Target, a DUF1579 domain-containing protein from Burkholderiales: MRFQHTIIFIALCAVFLPATGQNKPQNDTKEVLSCTAAKDLVNTDLFGAWTLELQGNITTRLTMERNPEFAESLAGNFLLSNMRHDIFGDIEDGALDLEESNNGKDIIAIWKGRVQEGSCGKAISGQRRLTSSGVEQSFVLRRAGW

Starting antibody Fv: VH: EVKLEESGGGLVQPGGSMKLSCAASGFEFRYFAMDWVRQSPEKGLEWVAEIFTKSFSYAIHYAESVKGRFTVSRDDSKSSVYLQMNSLRAEDTGIYYCSGGDGDYWGQGTLVTVSA VL: QVVLTQSPGIMSASPGEKVTITCSASSSVNNIYWFQQKPGTSPKLWIYSTSNLASGVPARFRGSGSGTSYSLTISRMEAEDAATYYCQQDSGGIKTFGGGTKLEIK

Computed backbone of the complex, before any changes:
């Protein structure tokens, strides 16, 4: 099954993401324990660029940002076979839940992932399930260096 | 195997009502928008209505020719989509298909005949 | 609503001929879909998003176009390609079909 509608042709300008509001720790023991625990991550912690690895052999870039229609949710996109795929969802209690569409009306895949322990929120892995067939594919999302 | 099966067609008089059903299997129905499309010798294929998924707030669109007379609905727990047709006219005569996946899936169609 | 005009309404082609079917829109659209239908069967998605072949569609088919002018091309007609072809657009959530082009084999 293939639905290749691109609903949004907005080429995002290269936008430098602002630094987080606080880049300094709140106390002097900060440097050892400054990572946000997986269970405490929120959507804004996931904004920006990721490397997506599908089935262990397909690698592409994925970006996440604030959902323009529902400001408390994630939105994102990636290319697969030169076609734009959009994702949206949330992270809660260390679990990433995303829905994927390539035509703005059908949900062609469901992502369920978990932040890898010890990654400081920089590696997330799980399964991408195709809704047409039920087939699951492993995925890993990584920040630079992970 | 994906299967869409329409039912509920038949003969009806002008001004009458009829409800069509479409039962789906072989895919995760609740994640796909569904359409009704009809066909007649005079007009060929004619889109009738589309209903989106829960993720898109169950948005609905109608062709202008049926707006106000037809109501599309879905029941995700039964993997089914419906078309309630009221105030039927002779020009509504045709084979009614349900379709999903933006045209990837089609049923066999059910015939609706509106005749005095 | 966008009106799609297909040309020609009916045509014949010999095996091996190049076939071109056109679909003209009354106002600009983003994409055109093409459906193939043989007598007694349901339509089948043939080309989606203007130029992408649906699964199982032979490579001799091509879709192209933009704006108000779109086409389906068969590089070499084969007997199995005899069918009626419909274009469709989906702008603003309102879908319309062209009137169809019946393609016959000589």

The site centred on the target's N103–I107 loop, flanked by strand residues F88, E99, S101 and I110 and the R129–S132 stretch. Heavy CDR-H1 lay along I107, T131 and S132, while heavy E50, heavy D102 and light D90 formed salt bridges with target K105.

Numbering is sequential along each chain; antibody residues are marked heavy or light, and unmarked residues are the target's. All structures and binding effects were computed, not measured. Each step mutated the best design so far, the incumbent.

## Step 1: heavy 31, 52 and 53

Heavy Y31S + F52Y + T53E replaced a ring resting on I107, I110 and T131, another against K105, and a threonine grazing K105. The mutations rendered the binder far less potent in the prediction. No reliable pose emerged, so the cause could not be located.

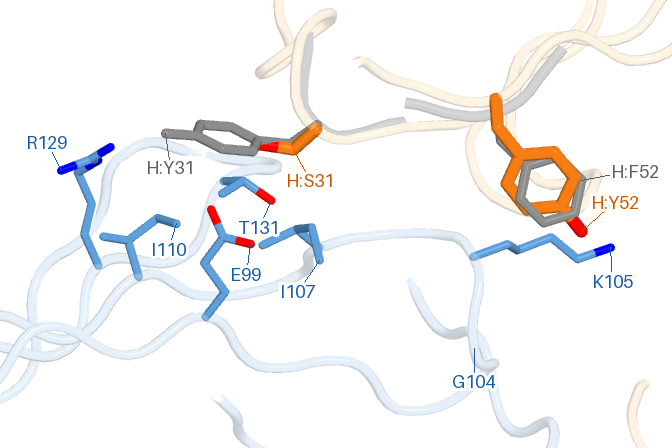
Heavy Y31S and F52Y, overlaid on the earlier pose near K105, I107 and I110, with old side chains gray, new ones orange and target residues blue. These views use one predicted model apiece and draw its polar contacts as dashes; the discussion ignores those that don't recur across predictions.

## Step 2: heavy 31 and 50, light 33

Heavy Y31L + heavy E50D + light Y33A altered the same tyrosine, a salt-bridge partner of K105, and a residue without steady target contact. Predicted affinity weakened sharply, again with no trustworthy pose. A shorter acid might struggle to reach K105, but no mutation was isolated.

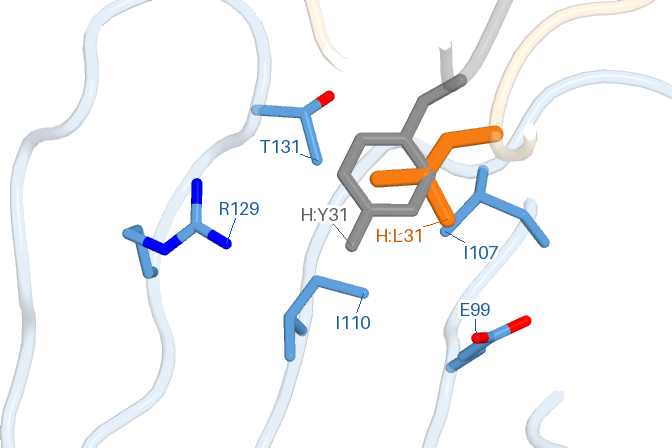
Heavy Y31L with target I107, I110 and T131.

## Step 3: heavy 102

Heavy D102Y removed one of the acids paired with K105. In this variant, modelled recognition was poorer than in the incumbent. The tyrosine lay against N103 and K105, but that packing apparently could not replace the charge pair.

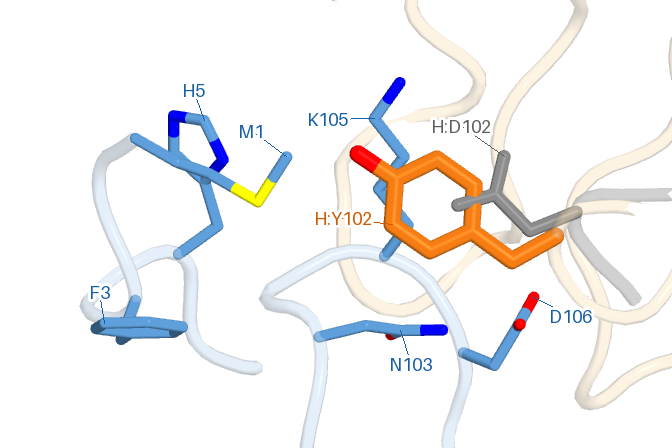
Heavy D102Y with target N103, K105 and D106.

## Step 4: heavy 55

Heavy S55D changed a serine that hydrogen-bonded to E99 and touched I107. Computed affinity roughly matched the incumbent's, which stayed. The aspartate sat near the like-charged E99 and the pose shifted: heavy F56 left G104 and I107 for target H5, while heavy D102 gained a hydrogen bond to N103. The rearrangement may have offset the repulsion.

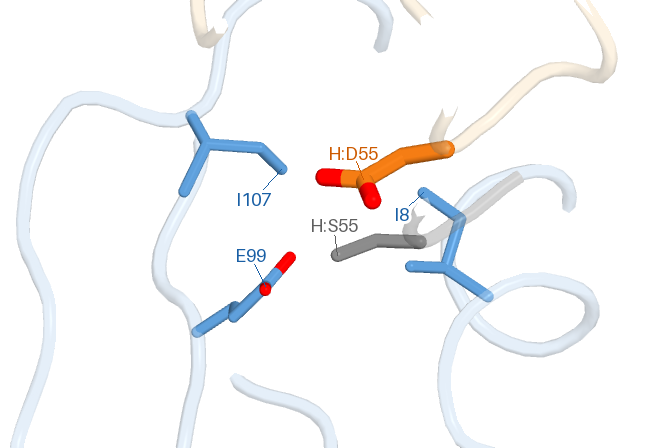
Heavy S55D with target E99 and I107.

## Step 5: heavy 32

Consider heavy F32H, at a ring that lay against D106, T131 and S132. Predicted affinity was raised, and this became the incumbent. The histidine hydrogen-bonded to T131, suggesting that a polar ring suited this polar patch in the design as it then stood.

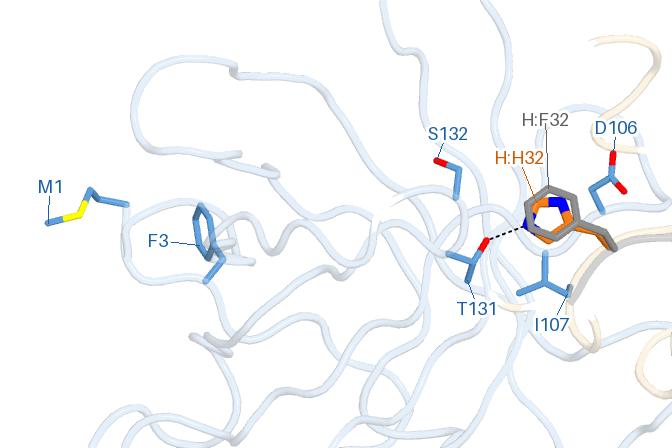
Heavy F32H with target D106, T131 and S132.

## Step 6: light 90

Light D90E lengthened another acid bridging to K105. It was predicted to leave binding essentially unchanged and was not kept. The glutamate retained the salt bridge while heavy D102 lost its own, perhaps because the acids competed for one amine.

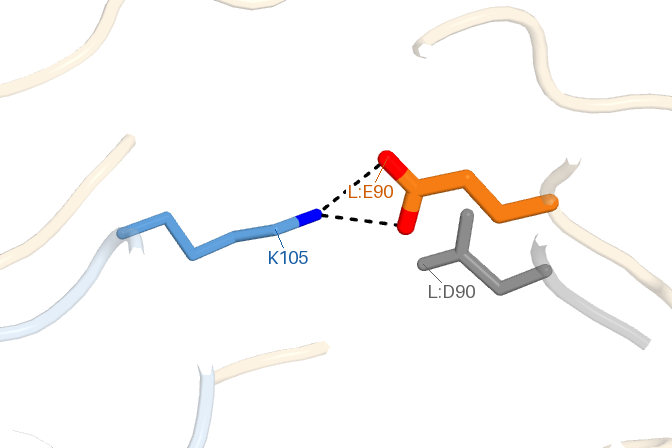
Light D90E with target K105.

## Step 7: heavy 55 and 57, light 90

Heavy S55R + heavy S57N + light D90E changed the serine at E99 and I107, a serine with no lasting contact, and the light-chain partner of K105. Together they rendered the binder more potent in the model, and all were carried forward.

Heavy R55 formed a salt bridge with E99 and lay against F88 and I107. Heavy N57 brushed E69 and F70, and light E90 still paired with K105. Heavy T53 gained hydrogen bonds to the K105 backbone, although heavy F27, E28 and F56 each lost a contact. Arginine, offering both a complementary charge and a long packing surface, was a plausible contributor but was not tested alone.

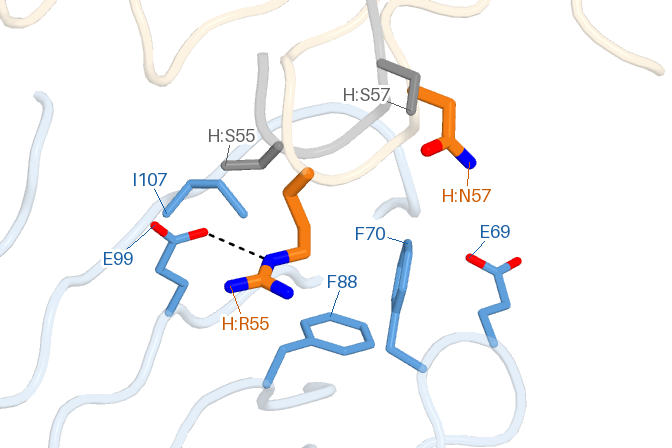
Heavy S55R and S57N with target E69, F70, F88, E99 and I107.

## Step 8: heavy 32

Heavy H32F reverted the histidine, which by now touched S132 as well as bonding to T131. The reversion left predicted affinity about where it was, and histidine stayed. The phenylalanine only skimmed D106, T131 and S132, and heavy T53 lost a backbone bond, but heavy N57 engaged E69 and F70. Histidine's advantage seemed to depend on its surroundings.

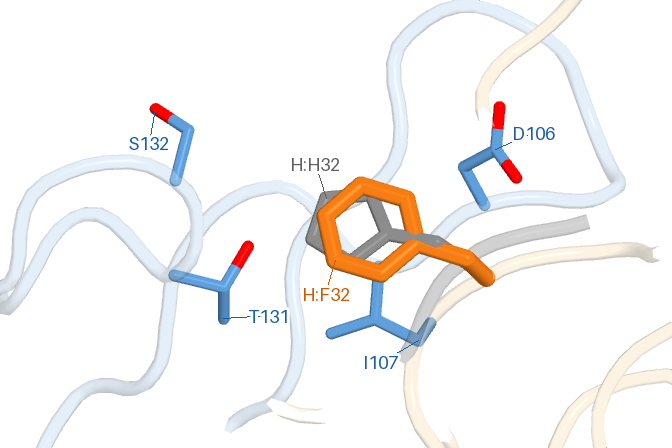
Heavy H32F with target D106, T131 and S132.

## Step 9: heavy 32, 52 and 55

Heavy H32N + F52E + R55H replaced the hydrogen-bond partner of T131, a ring on K105, and the arginine spanning F88, E99 and I107. Modelled recognition was far poorer than in the incumbent. With no dependable pose, loss of the E99 pairing and extra acid near D106 remained only conjectures.

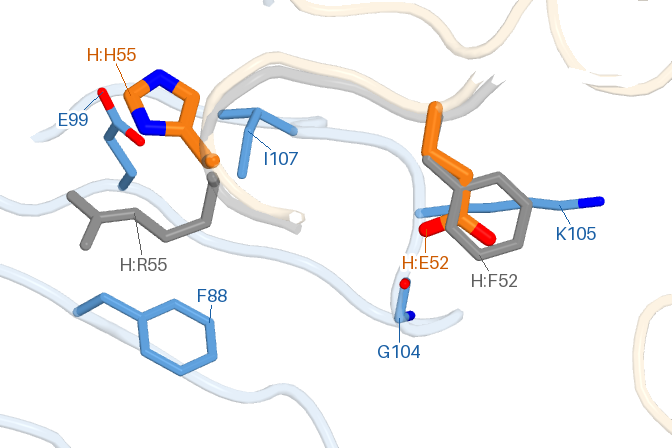
Heavy R55H and F52E, overlaid on the earlier pose near F88, E99 and K105.

## Step 10: heavy 34, 52 and 53

Heavy M34I + F52R + T53P changed a methionine without steady target contact, the ring on K105, and the threonine bonded to that lysine's backbone. Computed affinity increased, making this the incumbent.

Heavy R52 hydrogen-bonded to the G104 backbone while still lying along K105. Heavy P53 packed against K105 too, and heavy I34 stayed out of contact. Heavy F27, E28 and F56 recovered the contacts lost in step 7, though heavy H32 left S132. Proline may have stiffened CDR-H2 while arginine secured the target loop, but their shares could not be separated.

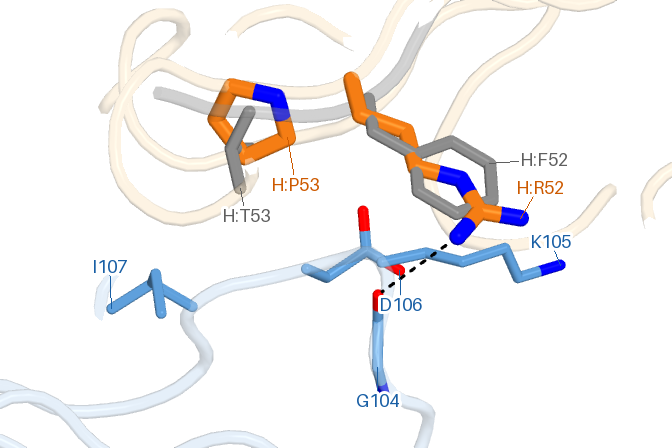
Heavy T53P and F52R with target G104, K105 and D106.

## Step 11: heavy 31 and 102, light 90

Consider heavy Y31F + heavy D102Y + light E90D, affecting the ring on I107, I110 and T131 and two acids paired with K105. Predicted affinity was greatly lowered. Heavy F31 kept the tyrosine's contacts and light D90 kept the bridge, but heavy Y102 traded K105 for a hydrogen bond to N103. Heavy R52 now sat close to the like-charged K105. Poorer charge balance was a likely cause, consistent with step 3.

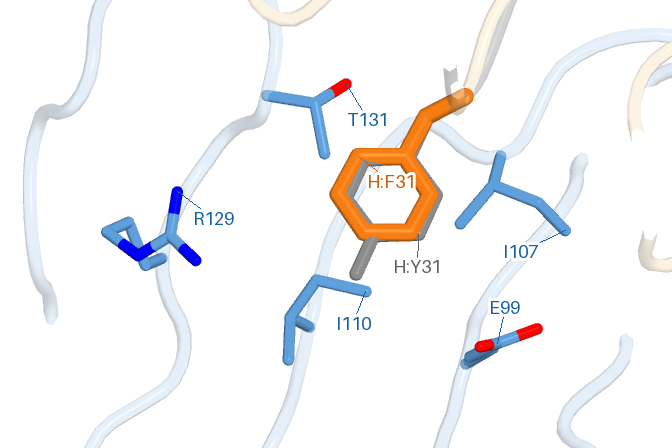
Heavy Y31F with target I107, I110 and T131.

## Step 12: heavy 28, 56 and 102

Heavy E28Q + F56N + D102M removed the acids paired with R129 and K105, plus a ring touching F88, S101, G104, K105 and I107. Against the incumbent, this was predicted to be a much poorer binder. No credible pose remained, perhaps because several anchors went at once.

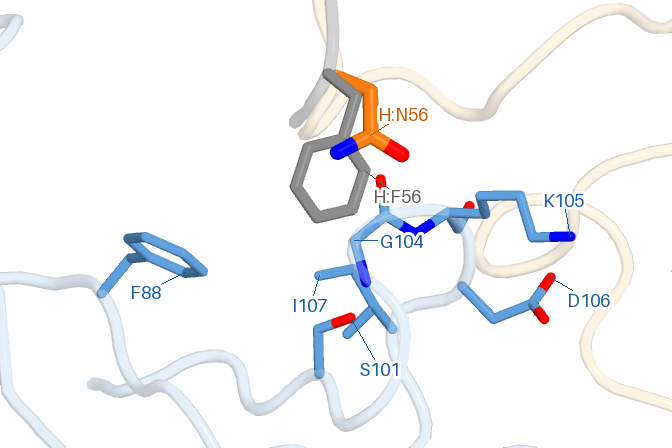
Heavy F56N, overlaid on the earlier pose near F88, S101, K105 and I107.

## Step 13: heavy 52, 56 and 102

Heavy R52P + F56A + D102A took away the arginine bonded to G104, the same broadly packed ring, and an acid at K105. They rendered the binder less potent in the prediction. Heavy P52 made no steady contact, and both alanines merely grazed the target loop. Heavy E50 and Y58 closed against K105, apparently too little compensation.

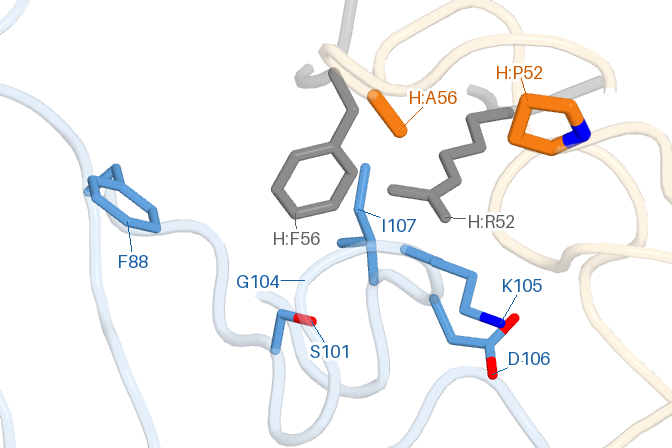
Heavy F56A and R52P with target F88, G104, K105 and I107.

## Step 14: heavy 31, 56 and 105

Heavy Y31H + F56Y + Y105W exchanged the two rings that packed on I107 and a third that brushed S132. Predicted affinity stayed about level, and the incumbent remained. Heavy H31 kept the backbone bond to I107 but lost I110, heavy Y56 gave up F88 and hydrogen-bonded to S101, and heavy W105 settled against S132. Retaining rings probably preserved most of the packing.

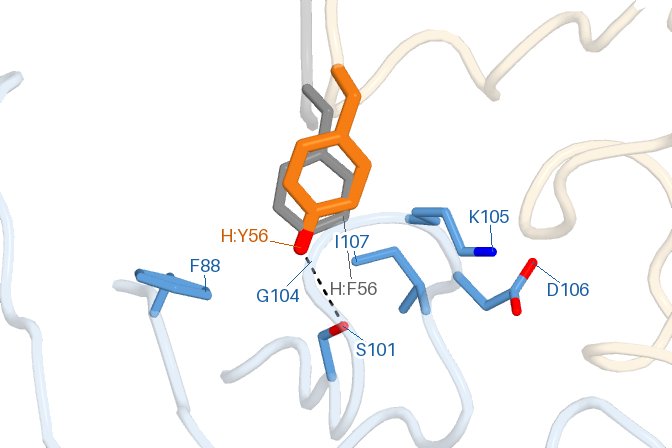
Heavy F56Y with target F88, S101, K105 and I107.

## Step 15: heavy 27, 53 and 56

Heavy F27W + P53E + F56N changed the ring on S132, the proline on K105, and the ring reaching from F88 to the target loop. Modelled recognition was far poorer than in the incumbent, with no reliable pose. Heavy E53 and N56 had each appeared in an earlier large loss, though never alone.

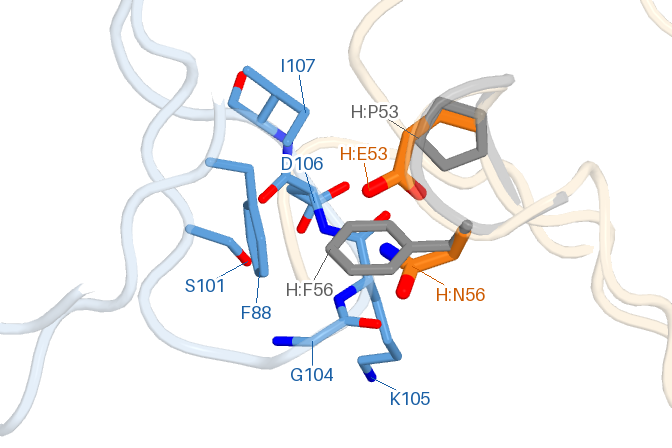
Heavy F56N and P53E, overlaid on the earlier pose near F88, K105 and I107.

## The resulting design

The best design came from step 10 and carried heavy F32H + M34I + F52R + T53P + S55R + S57N with light D90E. It was predicted to bind far better than the start, with a confidently modelled interface.

Its sequence: VH: EVKLEESGGGLVQPGGSMKLSCAASGFEFRYHAIDWVRQSPEKGLEWVAEIRPKRFNYAIHYAESVKGRFTVSRDDSKSSVYLQMNSLRAEDTGIYYCSGGDGDYWGQGTLVTVSA VL: QVVLTQSPGIMSASPGEKVTITCSASSSVNNIYWFQQKPGTSPKLWIYSTSNLASGVPARFRGSGSGTSYSLTISRMEAEDAATYYCQQESGGIKTFGGGTKLEIK

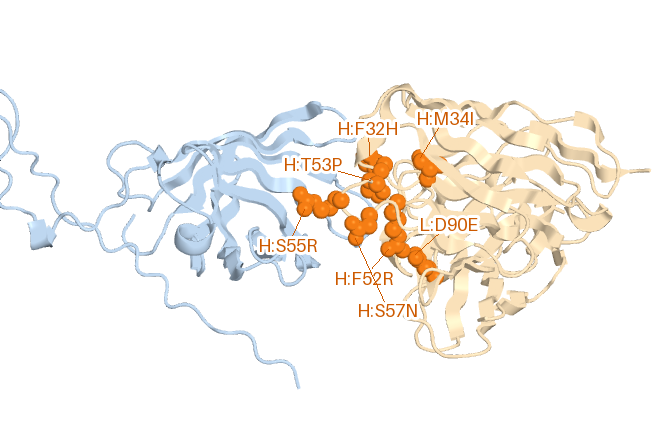
The whole final complex, with the target pale blue, the binder pale orange and side chains that differ from the start as orange spheres.

The predictions favored surrounding target K105 with acids at heavy 50, heavy 102 and light 90. The evidence was clearest at heavy 102, where every variant lacking aspartate fared worse; at light 90, either acid served.

They also favored rings at heavy 31 and 56 against I107 and its neighbours. Arginines at heavy 55, for E99, and heavy 52, for the G104 backbone, and proline at heavy 53 were favored as parts of combinations. At the other edge, heavy E28 paired with R129, heavy F27 covered S132, and heavy H32 offered T131 a hydrogen bond of context-dependent value.

The changes to avoid were removing the charge at heavy 102 and, on evidence from combined mutations only, replacing the rings at heavy 31 or 56 with non-aromatic side chains or placing glutamate at heavy 52 or 53.